The binder covers a patch of strands and loops on the ribosome maturation factor RimM from Deinococcus radiodurans. The strands offer nonpolar and aromatic side chains mixed with polar ones, and the loops include a stretch rich in glutamate.

Target sequence: MTRPEASGPPDATRLGHLLGPHGVQGGIKLYVLGDPAQVLALKRVYVESRGWLSLRRAEGMPPNLVLYLAGVSSREGAEELRGLQVYATDAELPDLEEGTFYYHDLRGLEVYGAGGERLGTVSDVMDAGHQDLLVVDYGGGTSFVPLQAPYVEVPLAGGKPGAVHLTADAPAGLIGPEPGEEDGAAES

The binder is a nanobody, and its starting sequence is: QLQLVESGGGLVQAGGSMRLSCAASRNIDLLQVGWHRQAPGKQRELVAKIMGDEPIYADSVKGRFTISRDNTKNTVYLQMNSLKVEDTAVYYCAAFNFYNGEWYWGQGTQVTVSS

In silico complex, binder last:
């Protein structure tokens, strides 16, 4: 469970932490602790050790966003920010507390394919280095699914995640029996 | 293209231990890697898999087998302890590239557990 830290600016709430570069133009992935839509509306964010930086734009799909910050225009510059905490003031995010969502909020959610078919249930979320994995129980076993756009979307309803959707961009066979295993008949 | 070569199989007494290795011809840091096995007359089944540092094990091997990797050698290991006769199978190294949906398989190595 993640909580706001006292190390940010006064009256600040932690938005998440930076995961590392996206592209070669200075984009930086943000792991978002709360409602991503509130981050998309911000004009600036506070970055640990670096202070307030103007947010030129933010884009991407839940649970991650890509931030473009003033003064960060290269992959090398973005790499220097990896791991730093990101904050906004309560004045800029008056609704964040009602809309907060954590990794543990994904546990138990149903997972749907691009065609709307139910594929399984999220049993856990794990850190695999620079990105997070969903562990999906599909009934006959478990599959790893990188929690990352454009392959996975987590729509919010009332500020809470309601389900996980694989998109049409996700590789085929991501959830289900691995090659050579009998489909649905592999009982012990 | 990615080549996987297993080694370390052979004959072992029940209750014994054995370590399998899988050497990859290129970097595997971003791949799911793992071990499958196929006993005579049975379908191939997952034994263990790992992505990053996060392992998943089949229920039949939990607590007895350990999957690991050595980043400096592009090698995946399966430490098998407390071996049982029902662990007798051909063991295959496998890798899955999440970004293109492709599977890669080794040739297999025989593990025989005698009672």
């Amino acid at each position: 469970m993640t909580r706001p830290e006292a190390s940010g600016p006064p009256d600040a709430t932690r938005l998440g932490h930076l995961l590392g570069p996206h592209g070669v133009q200075g984009g930086i992935k943000l792991y978002v602790l709360g409602d991503p839509a509130q981050v998309l509306a911000l004009k600036r964010v506070y970055v640990e050790s670096r202070g307030w930086l103007s947010l030129r734009r933010a884009e991407g799909m839940p649970p991650n966003l890509v931030l473009y910050l003033a003064g960060v225009s290269s992959r090398e510059g973005a790499e220097e920010l990896r791991g730093l905490q990101v904050y906004a003031t309560d004045a800029e995010l008056p609704d964040l507390e009602e809309g907060t969502f954590y990794y543990h909020d994904l546990r138990g959610l149903e997972v749907y394919g691009a065609g709307g078919e139910r594929l399984g249930t999220v049993s856990d979320v794990m850190d695999a280095g620079h990105q997070d994995l969903l562990v999906v129980d599909y009934g006959g076993g478990t599959s790893f699914v990188p929690l990352q756009a454009p392959y996975v979307e987590v729509p919010l309803a009332g500020g809470k995640p309601g389900a996980v959707h694989l998109t049409a961009d996700a590789p085929a066979g991501l959830i289900g029996p691995e090659p050579g295993e009998e489909d649905g008949a592999a009982e012990s | 293209q990615l080549q996987l070569v297993e080694s370390g199989g052979g004959l072992v007494q029940a209750g014994g231990s054995m370590r399998l290795s899988c050497a990859a011809s290129r970097n595997i840091d971003l791949l799911q890697v793992g071990w499958h096995r196929q006993a005579p007359g049975k379908q191939r089944e997952l034994v263990a898999k790992i992505m990053g540092d996060e392992p998943i094990y089949a229920d039949s091997v939990k607590g007895r087998f350990t999957i690991s990797r050595d980043n400096t050698k592009n090698t995946v290991y399966l430490q098998m302890n407390s071996l049982k006769v029902e662990d007798t199978a051909v063991y295959y190294c496998a890798a899955f590239n999440f970004y293109n949906g492709e599977w890669y398989w080794g040739q297999g190595t025989q593990v025989t557990v005698s009672s």

Residues are numbered sequentially along each chain, not by an antibody scheme. All structures and binding outcomes described here come from computation, and none has been measured. Each mutant is built on the running best, initially the starting design, and compared with it.

## Mutant 1

Problem: F98Y adds a hydroxyl to the binder's Phe98 in CDR3. The starting design has no reliable pose, so this residue has no assignable partners. How does the mutant rank?

Solution: It ranks just as poorly, and the start remains the running best. The model still cannot place the binder with confidence, leaving no contacts to interpret.

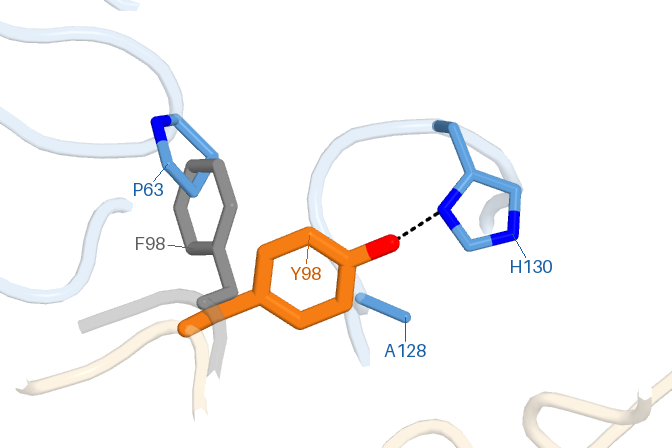
F98Y near target Pro63, Ala128 and His130, with the old binder laid onto the new pose, the old side chain gray, the new one orange and target residues blue. Each close-up shows one of several predicted models, with close polar atoms joined by dashes; only those that persist from model to model count as bonds in the text.

## Mutant 2

Problem: I56Y puts an aromatic ring in place of the binder's Ile56, a CDR2 residue whose contacts are likewise undefined. What happens to computed binding?

Solution: Computed binding stays equally poor, and the mutation is dropped. A larger side chain here is not enough to settle the pose.

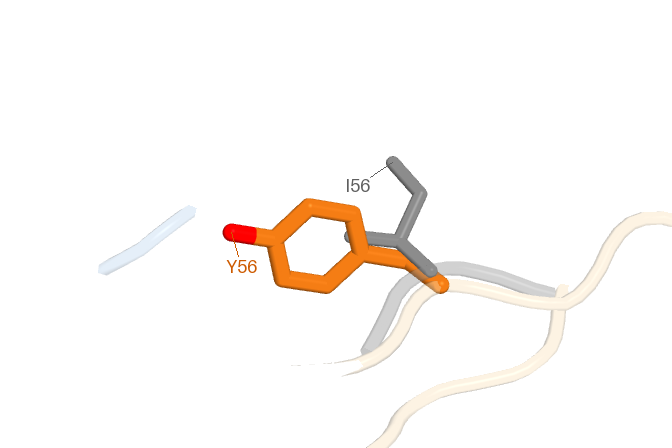
I56Y, with the old binder laid onto the new pose and no target residue close enough to draw.

## Mutant 3

Problem: F98Q exchanges the ring of the binder's Phe98, still without known partners, for a polar amide. Does the calculation favor it?

Solution: The calculation rates both designs equally poorly, so the start is retained. Gln98 brings no dependable pose either.

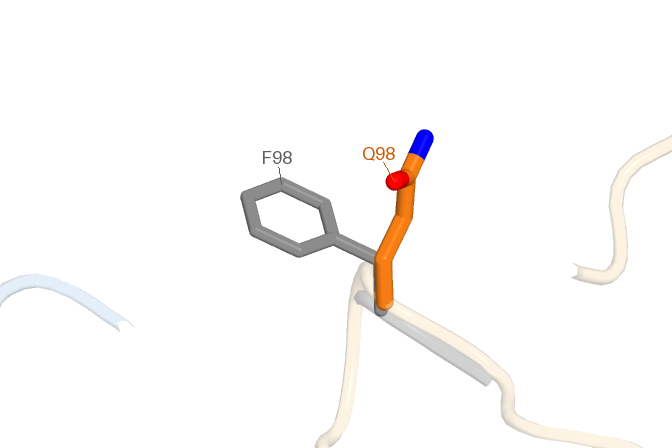
F98Q, with the old binder overlaid on the new pose and no target residue within drawing distance.

## Mutant 4

Problem: L30N makes a CDR1 residue polar, while E54R reverses a charge in CDR2. Neither old residue has established contacts. How does the pair fare?

Solution: Predicted binding is far stronger, and this mutant becomes the running best. Binder Arg54 forms a salt bridge with target Asp124 and rests against Met126 and Phe144 on the strands, while binder Asn30 only grazes target Gln131. The charge reversal plausibly turns repulsion from an acidic surface into attraction, though this comparison cannot separate the two mutations.

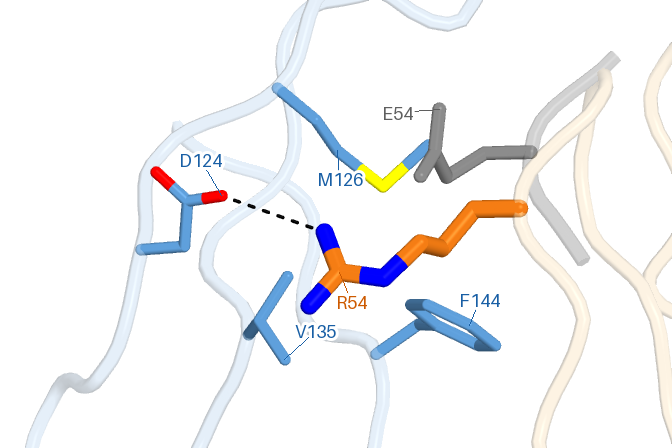
E54R beside target Asp124, Met126, Val135 and Phe144.

## Mutant 5

Problem: N30L returns leucine to CDR1, where the binder's Asn30 lightly brushes target Gln131. Which residue ranks better?

Solution: Leucine ranks worse, so Asn30 stays. Leu30 lies against target His130, and binder Phe98 loses its contact with target Phe144, but these shifts do not clearly explain the decline. This mutant differs from the start only by E54R and has a defined pose, suggesting that Arg54 suffices to position the binder.

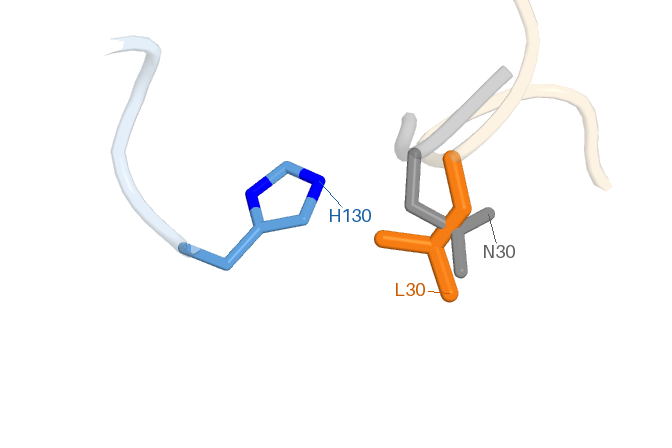
N30L next to target His130.

## Mutant 6

Problem: I56V trims one carbon from the binder's Ile56, which sits against target Thr142 and Phe144. Which way does computed binding move?

Solution: It goes up, and Val56 joins the running best. Valine keeps both partners. Elsewhere, binder Gln32 and Phe98 lose contact with target Phe144, and Phe98 reaches target Gln131. The smaller side chain may let the neighboring loops settle more comfortably over the strands.

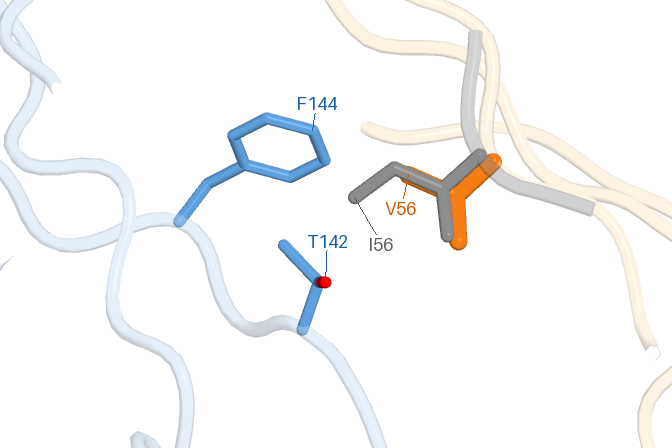
I56V with target Thr142 and Phe144.

## Mutant 7

Problem: Q32W and F98I arrive together. The binder's Gln32 in CDR1 hydrogen-bonds to target Glu178, and its Phe98 touches target Gln131, Leu133 and Pro146. What is the result?

Solution: The mutant is far inferior by the score and is set aside. No trustworthy pose remains. Bulky tryptophan may disrupt the polar contact at Glu178, but neither mutation is tested alone.

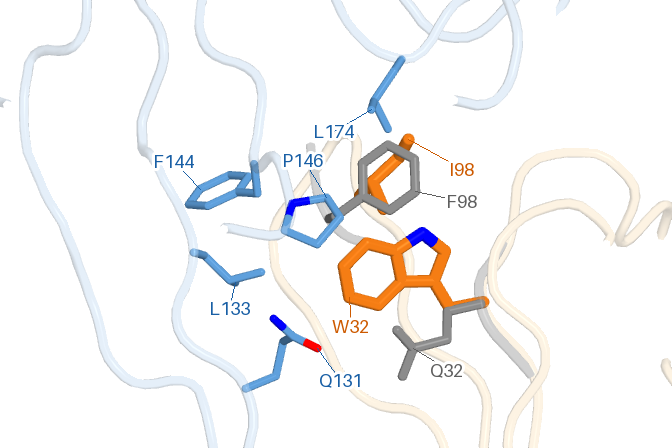
F98I and Q32W near target Gln131, Leu133, Phe144, Pro146 and Leu174, with the old binder laid onto the new pose.

## Mutant 8

Problem: N30D places a negative charge at the binder's Asn30, which now has no consistent target contact. Does the charge matter?

Solution: Predicted binding is about the same, and the running best stands. Asp30 just skims target His130. A side chain at the rim probably stays largely in water, where either an amide or a carboxylate is comfortable.

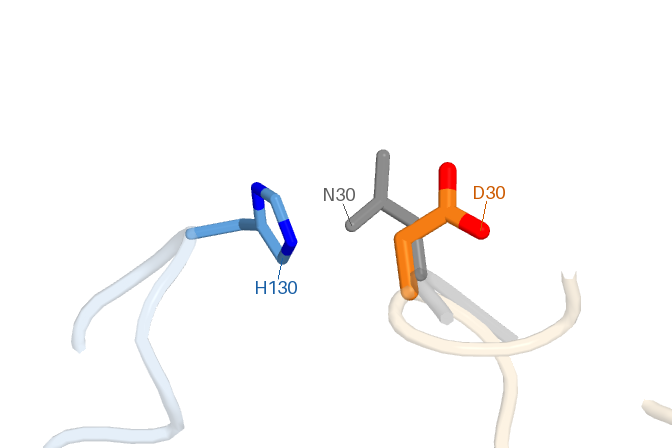
N30D beside target His130.

## Mutant 9

Problem: R54L substitutes a nonpolar side chain for the binder's Arg54, which pairs with target Asp124 and leans on target Met126 and Phe144. How does the calculation respond?

Solution: The mutant is strongly disfavored, and Arg54 is kept. Leu54 contacts target Met126, Val135 and Phe144 but cannot form the salt bridge. Hydrogen bonds from binder Gln32 to target Glu178 and from binder Lys49 to the backbone of target Thr142 also disappear. In this background, arginine may help hold the wider interface in register.

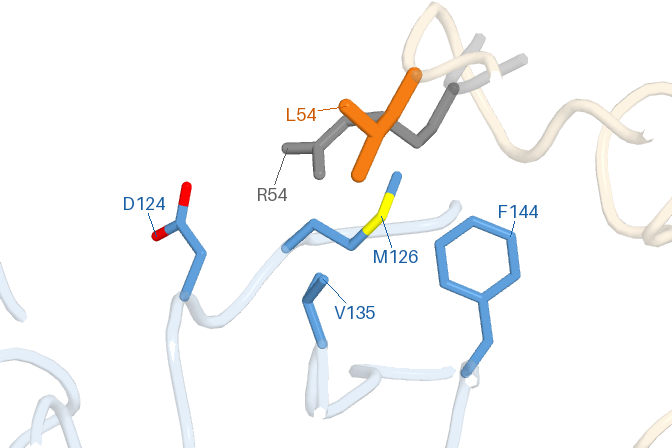
R54L among target Asp124, Met126, Val135 and Phe144.

## Mutant 10

Problem: N30L is combined with R54Y. Binder Asn30 lacks a steady partner, while Arg54 engages target Asp124, Met126 and Phe144. Where does the combination rank?

Solution: It ranks worse, and neither mutation is carried forward. Leu30 meets target His130. Tyr54 covers target Met126, Val135 and Phe144 and hydrogen-bonds to the backbone of target Met1. The missing salt bridge is one possible cost, although Leu30 could also contribute.

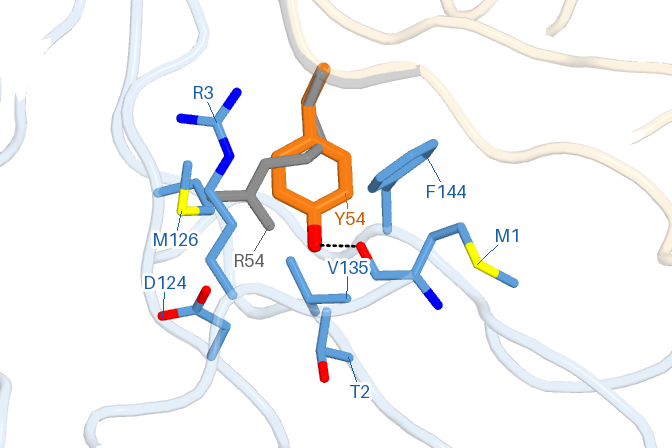
R54Y near target Met1, Asp124, Met126, Val135 and Phe144, with the old binder overlaid on the new pose.

## Mutant 11

Problem: F98V shrinks the binder's Phe98, which lies against target Gln131, Leu133 and Pro146. What becomes of predicted binding?

Solution: Predicted binding is stronger, making this the running best. Val98 nestles against target Pro146 and Leu174, and neighboring binder Tyr99 now reaches Pro146 too. A compact, branched side chain probably lets CDR3 fit this nonpolar patch better than the ring does.

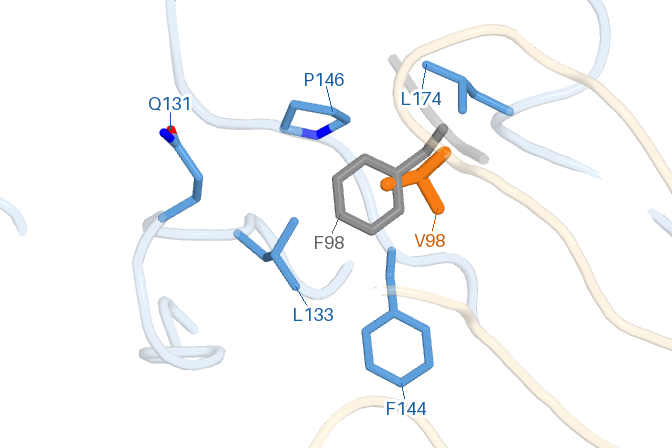
F98V with target Gln131, Leu133, Phe144, Pro146 and Leu174.

## Mutant 12

Problem: N30L is made in a binder that now carries Val56 and Val98. Its Asn30 has no persistent target contact. How does leucine compare here?

Solution: Leucine is slightly superior by the score and enters the running best. Leu30 rests on target Gln131, whereas in mutants 5 and 10 it meets His130. Removing the Phe98 ring may leave room beside Gln131, which would explain why the mutation's effect depends on its surroundings.

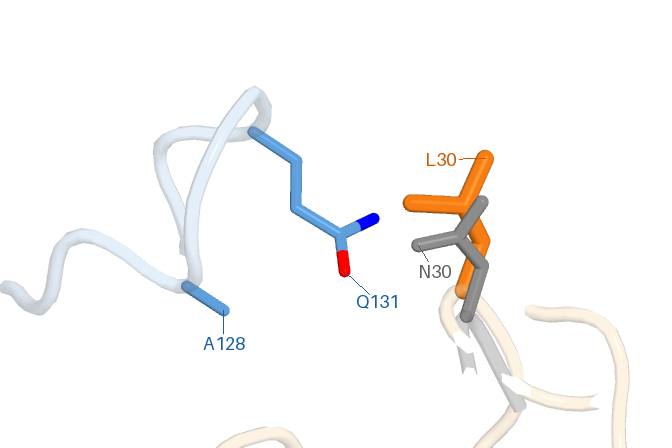
N30L near target Ala128 and Gln131.

## Mutant 13

Problem: V98L lengthens the binder's Val98, which touches target Pro146 and Leu174. What does the extra carbon do?

Solution: Computed binding hardly moves, so Val98 stays. Leu98 keeps both partners and adds target Phe144, while binder Gln32 and His36 lose their hydrogen bonds to target Glu178. Gains and losses across the interface appear to cancel.

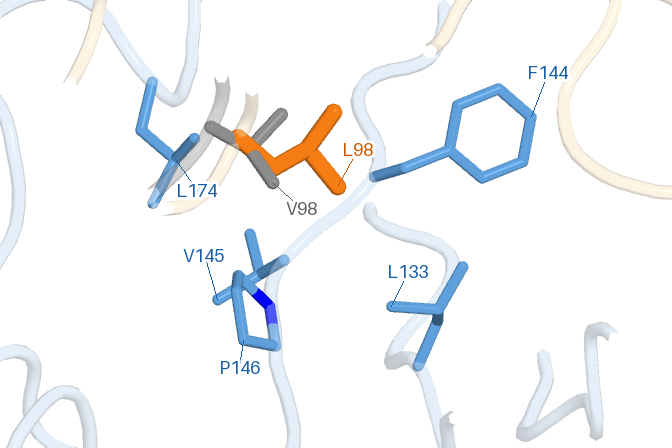
V98L among target Leu133, Phe144, Val145, Pro146 and Leu174.

## Mutant 14

Problem: R54L is made with binder Leu30 and Val98 in place. Arg54 still bridges to target Asp124 and contacts target Met126 and Phe144. How does this mutant rank?

Solution: It ranks about level with the running best, which keeps Arg54. Leu54 again lies on target Met126, Val135 and Phe144. Unlike in mutant 9, the hydrogen bonds made by binder Gln32 and Lys49 survive. With Leu30 and Val98 present, the interface may depend less on the salt bridge.

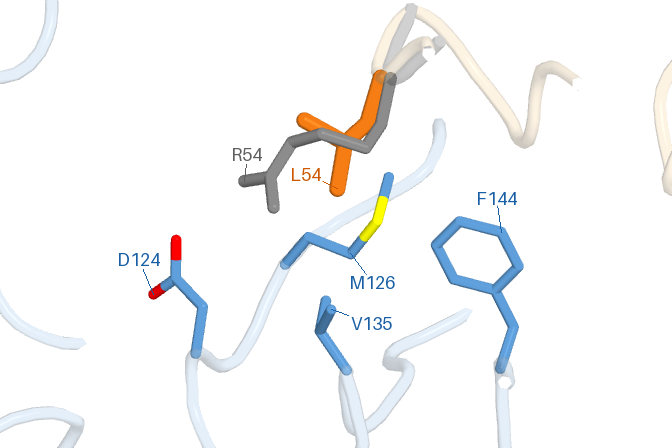
R54L beside target Asp124, Met126, Val135 and Phe144.

## Mutant 15

Problem: L30H accompanies W103V. The binder's Leu30 touches target Gln131, and its Trp103 in CDR3 lies over target Glu178 and Pro179. What does the calculation make of them?

Solution: Computed binding drops sharply, and both mutations are discarded. The binder can no longer be placed reliably. Valine probably cannot replace the broad face that tryptophan presents to the target loop, but the effect of His30 cannot be separated out.

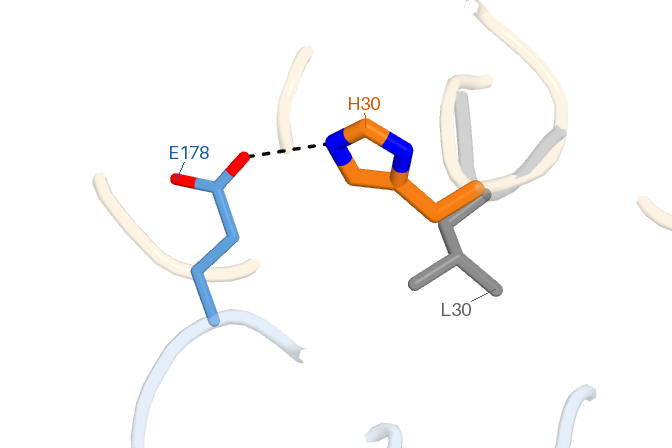
L30H near target Glu178, with the old binder laid onto the new pose.

## Mutant 16

Problem: L30N and Q32F both alter CDR1, where binder Leu30 rests on target Gln131 and binder Gln32 hydrogen-bonds to target Glu178. What is the outcome?

Solution: Predicted binding is far weaker, and the running best is unchanged. The binder adopts a different pose, with Phe32 against target Pro146 and Tyr151 and Asn30 scarcely reaching target Pro179. As in mutant 7, an aromatic residue at position 32 may be a poor substitute for glutamine, though both cases include a second mutation.

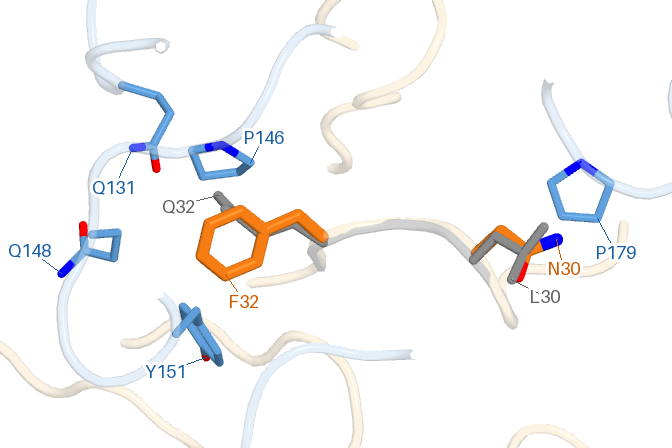
Q32F and L30N near target Gln131, Pro146, Gln148, Tyr151 and Pro179, with the old binder overlaid on the new pose.

## What the predictions favor

The overall best is mutant 12, which differs from the start by E54R, I56V and F98V. It ranks far better than the start and has a confidently predicted interface.

Its sequence is: QLQLVESGGGLVQAGGSMRLSCAASRNIDLLQVGWHRQAPGKQRELVAKIMGDRPVYADSVKGRFTISRDNTKNTVYLQMNSLKVEDTAVYYCAAFNVYNGEWYWGQGTQVTVSS

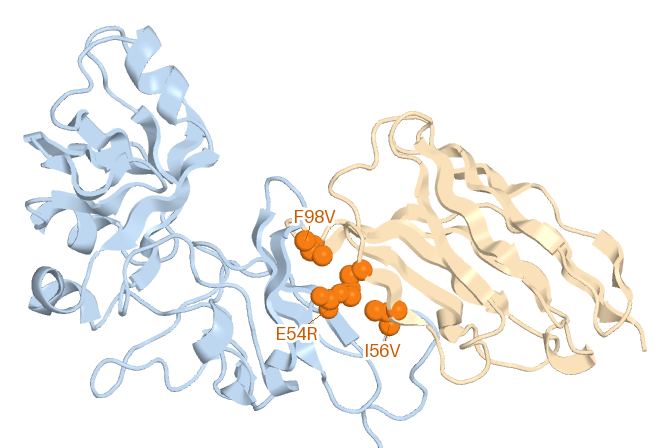
The whole final complex, with the target pale blue, the binder pale orange and the side chains that differ from the start as orange spheres.

Over the target's strands, the predictions favor nonpolar packing from CDR2, with binder Met51, Arg54 and Val56 gathered around target Phe144. Arginine is the most dependable choice at position 54, where it also pairs with target Asp124; leucine matches it in only one of two backgrounds. Valine is preferred to isoleucine at position 56.

In CDR3, they favor an aliphatic residue at position 98, valine or leucine, against target Pro146 and Leu174. Binder Phe96 also contacts Leu174, and binder Tyr99 spans target Gln131, Pro146 and Tyr151. Leucine at binder position 30 offers a small advantage, seen only with Val98 present.

The target's acidic loop is met by polar groups and broad rings. Binder Gln32 and His36 hydrogen-bond to target Glu178, binder Lys49 forms a salt bridge with it, and the backbone of binder Leu46 engages target Glu181. Binder Trp103 and Trp105 cover target Pro179.

The predictions argue against glutamate at binder position 54 and, more tentatively because the evidence comes from paired mutations, against an aromatic residue at 32 or a small one at 103.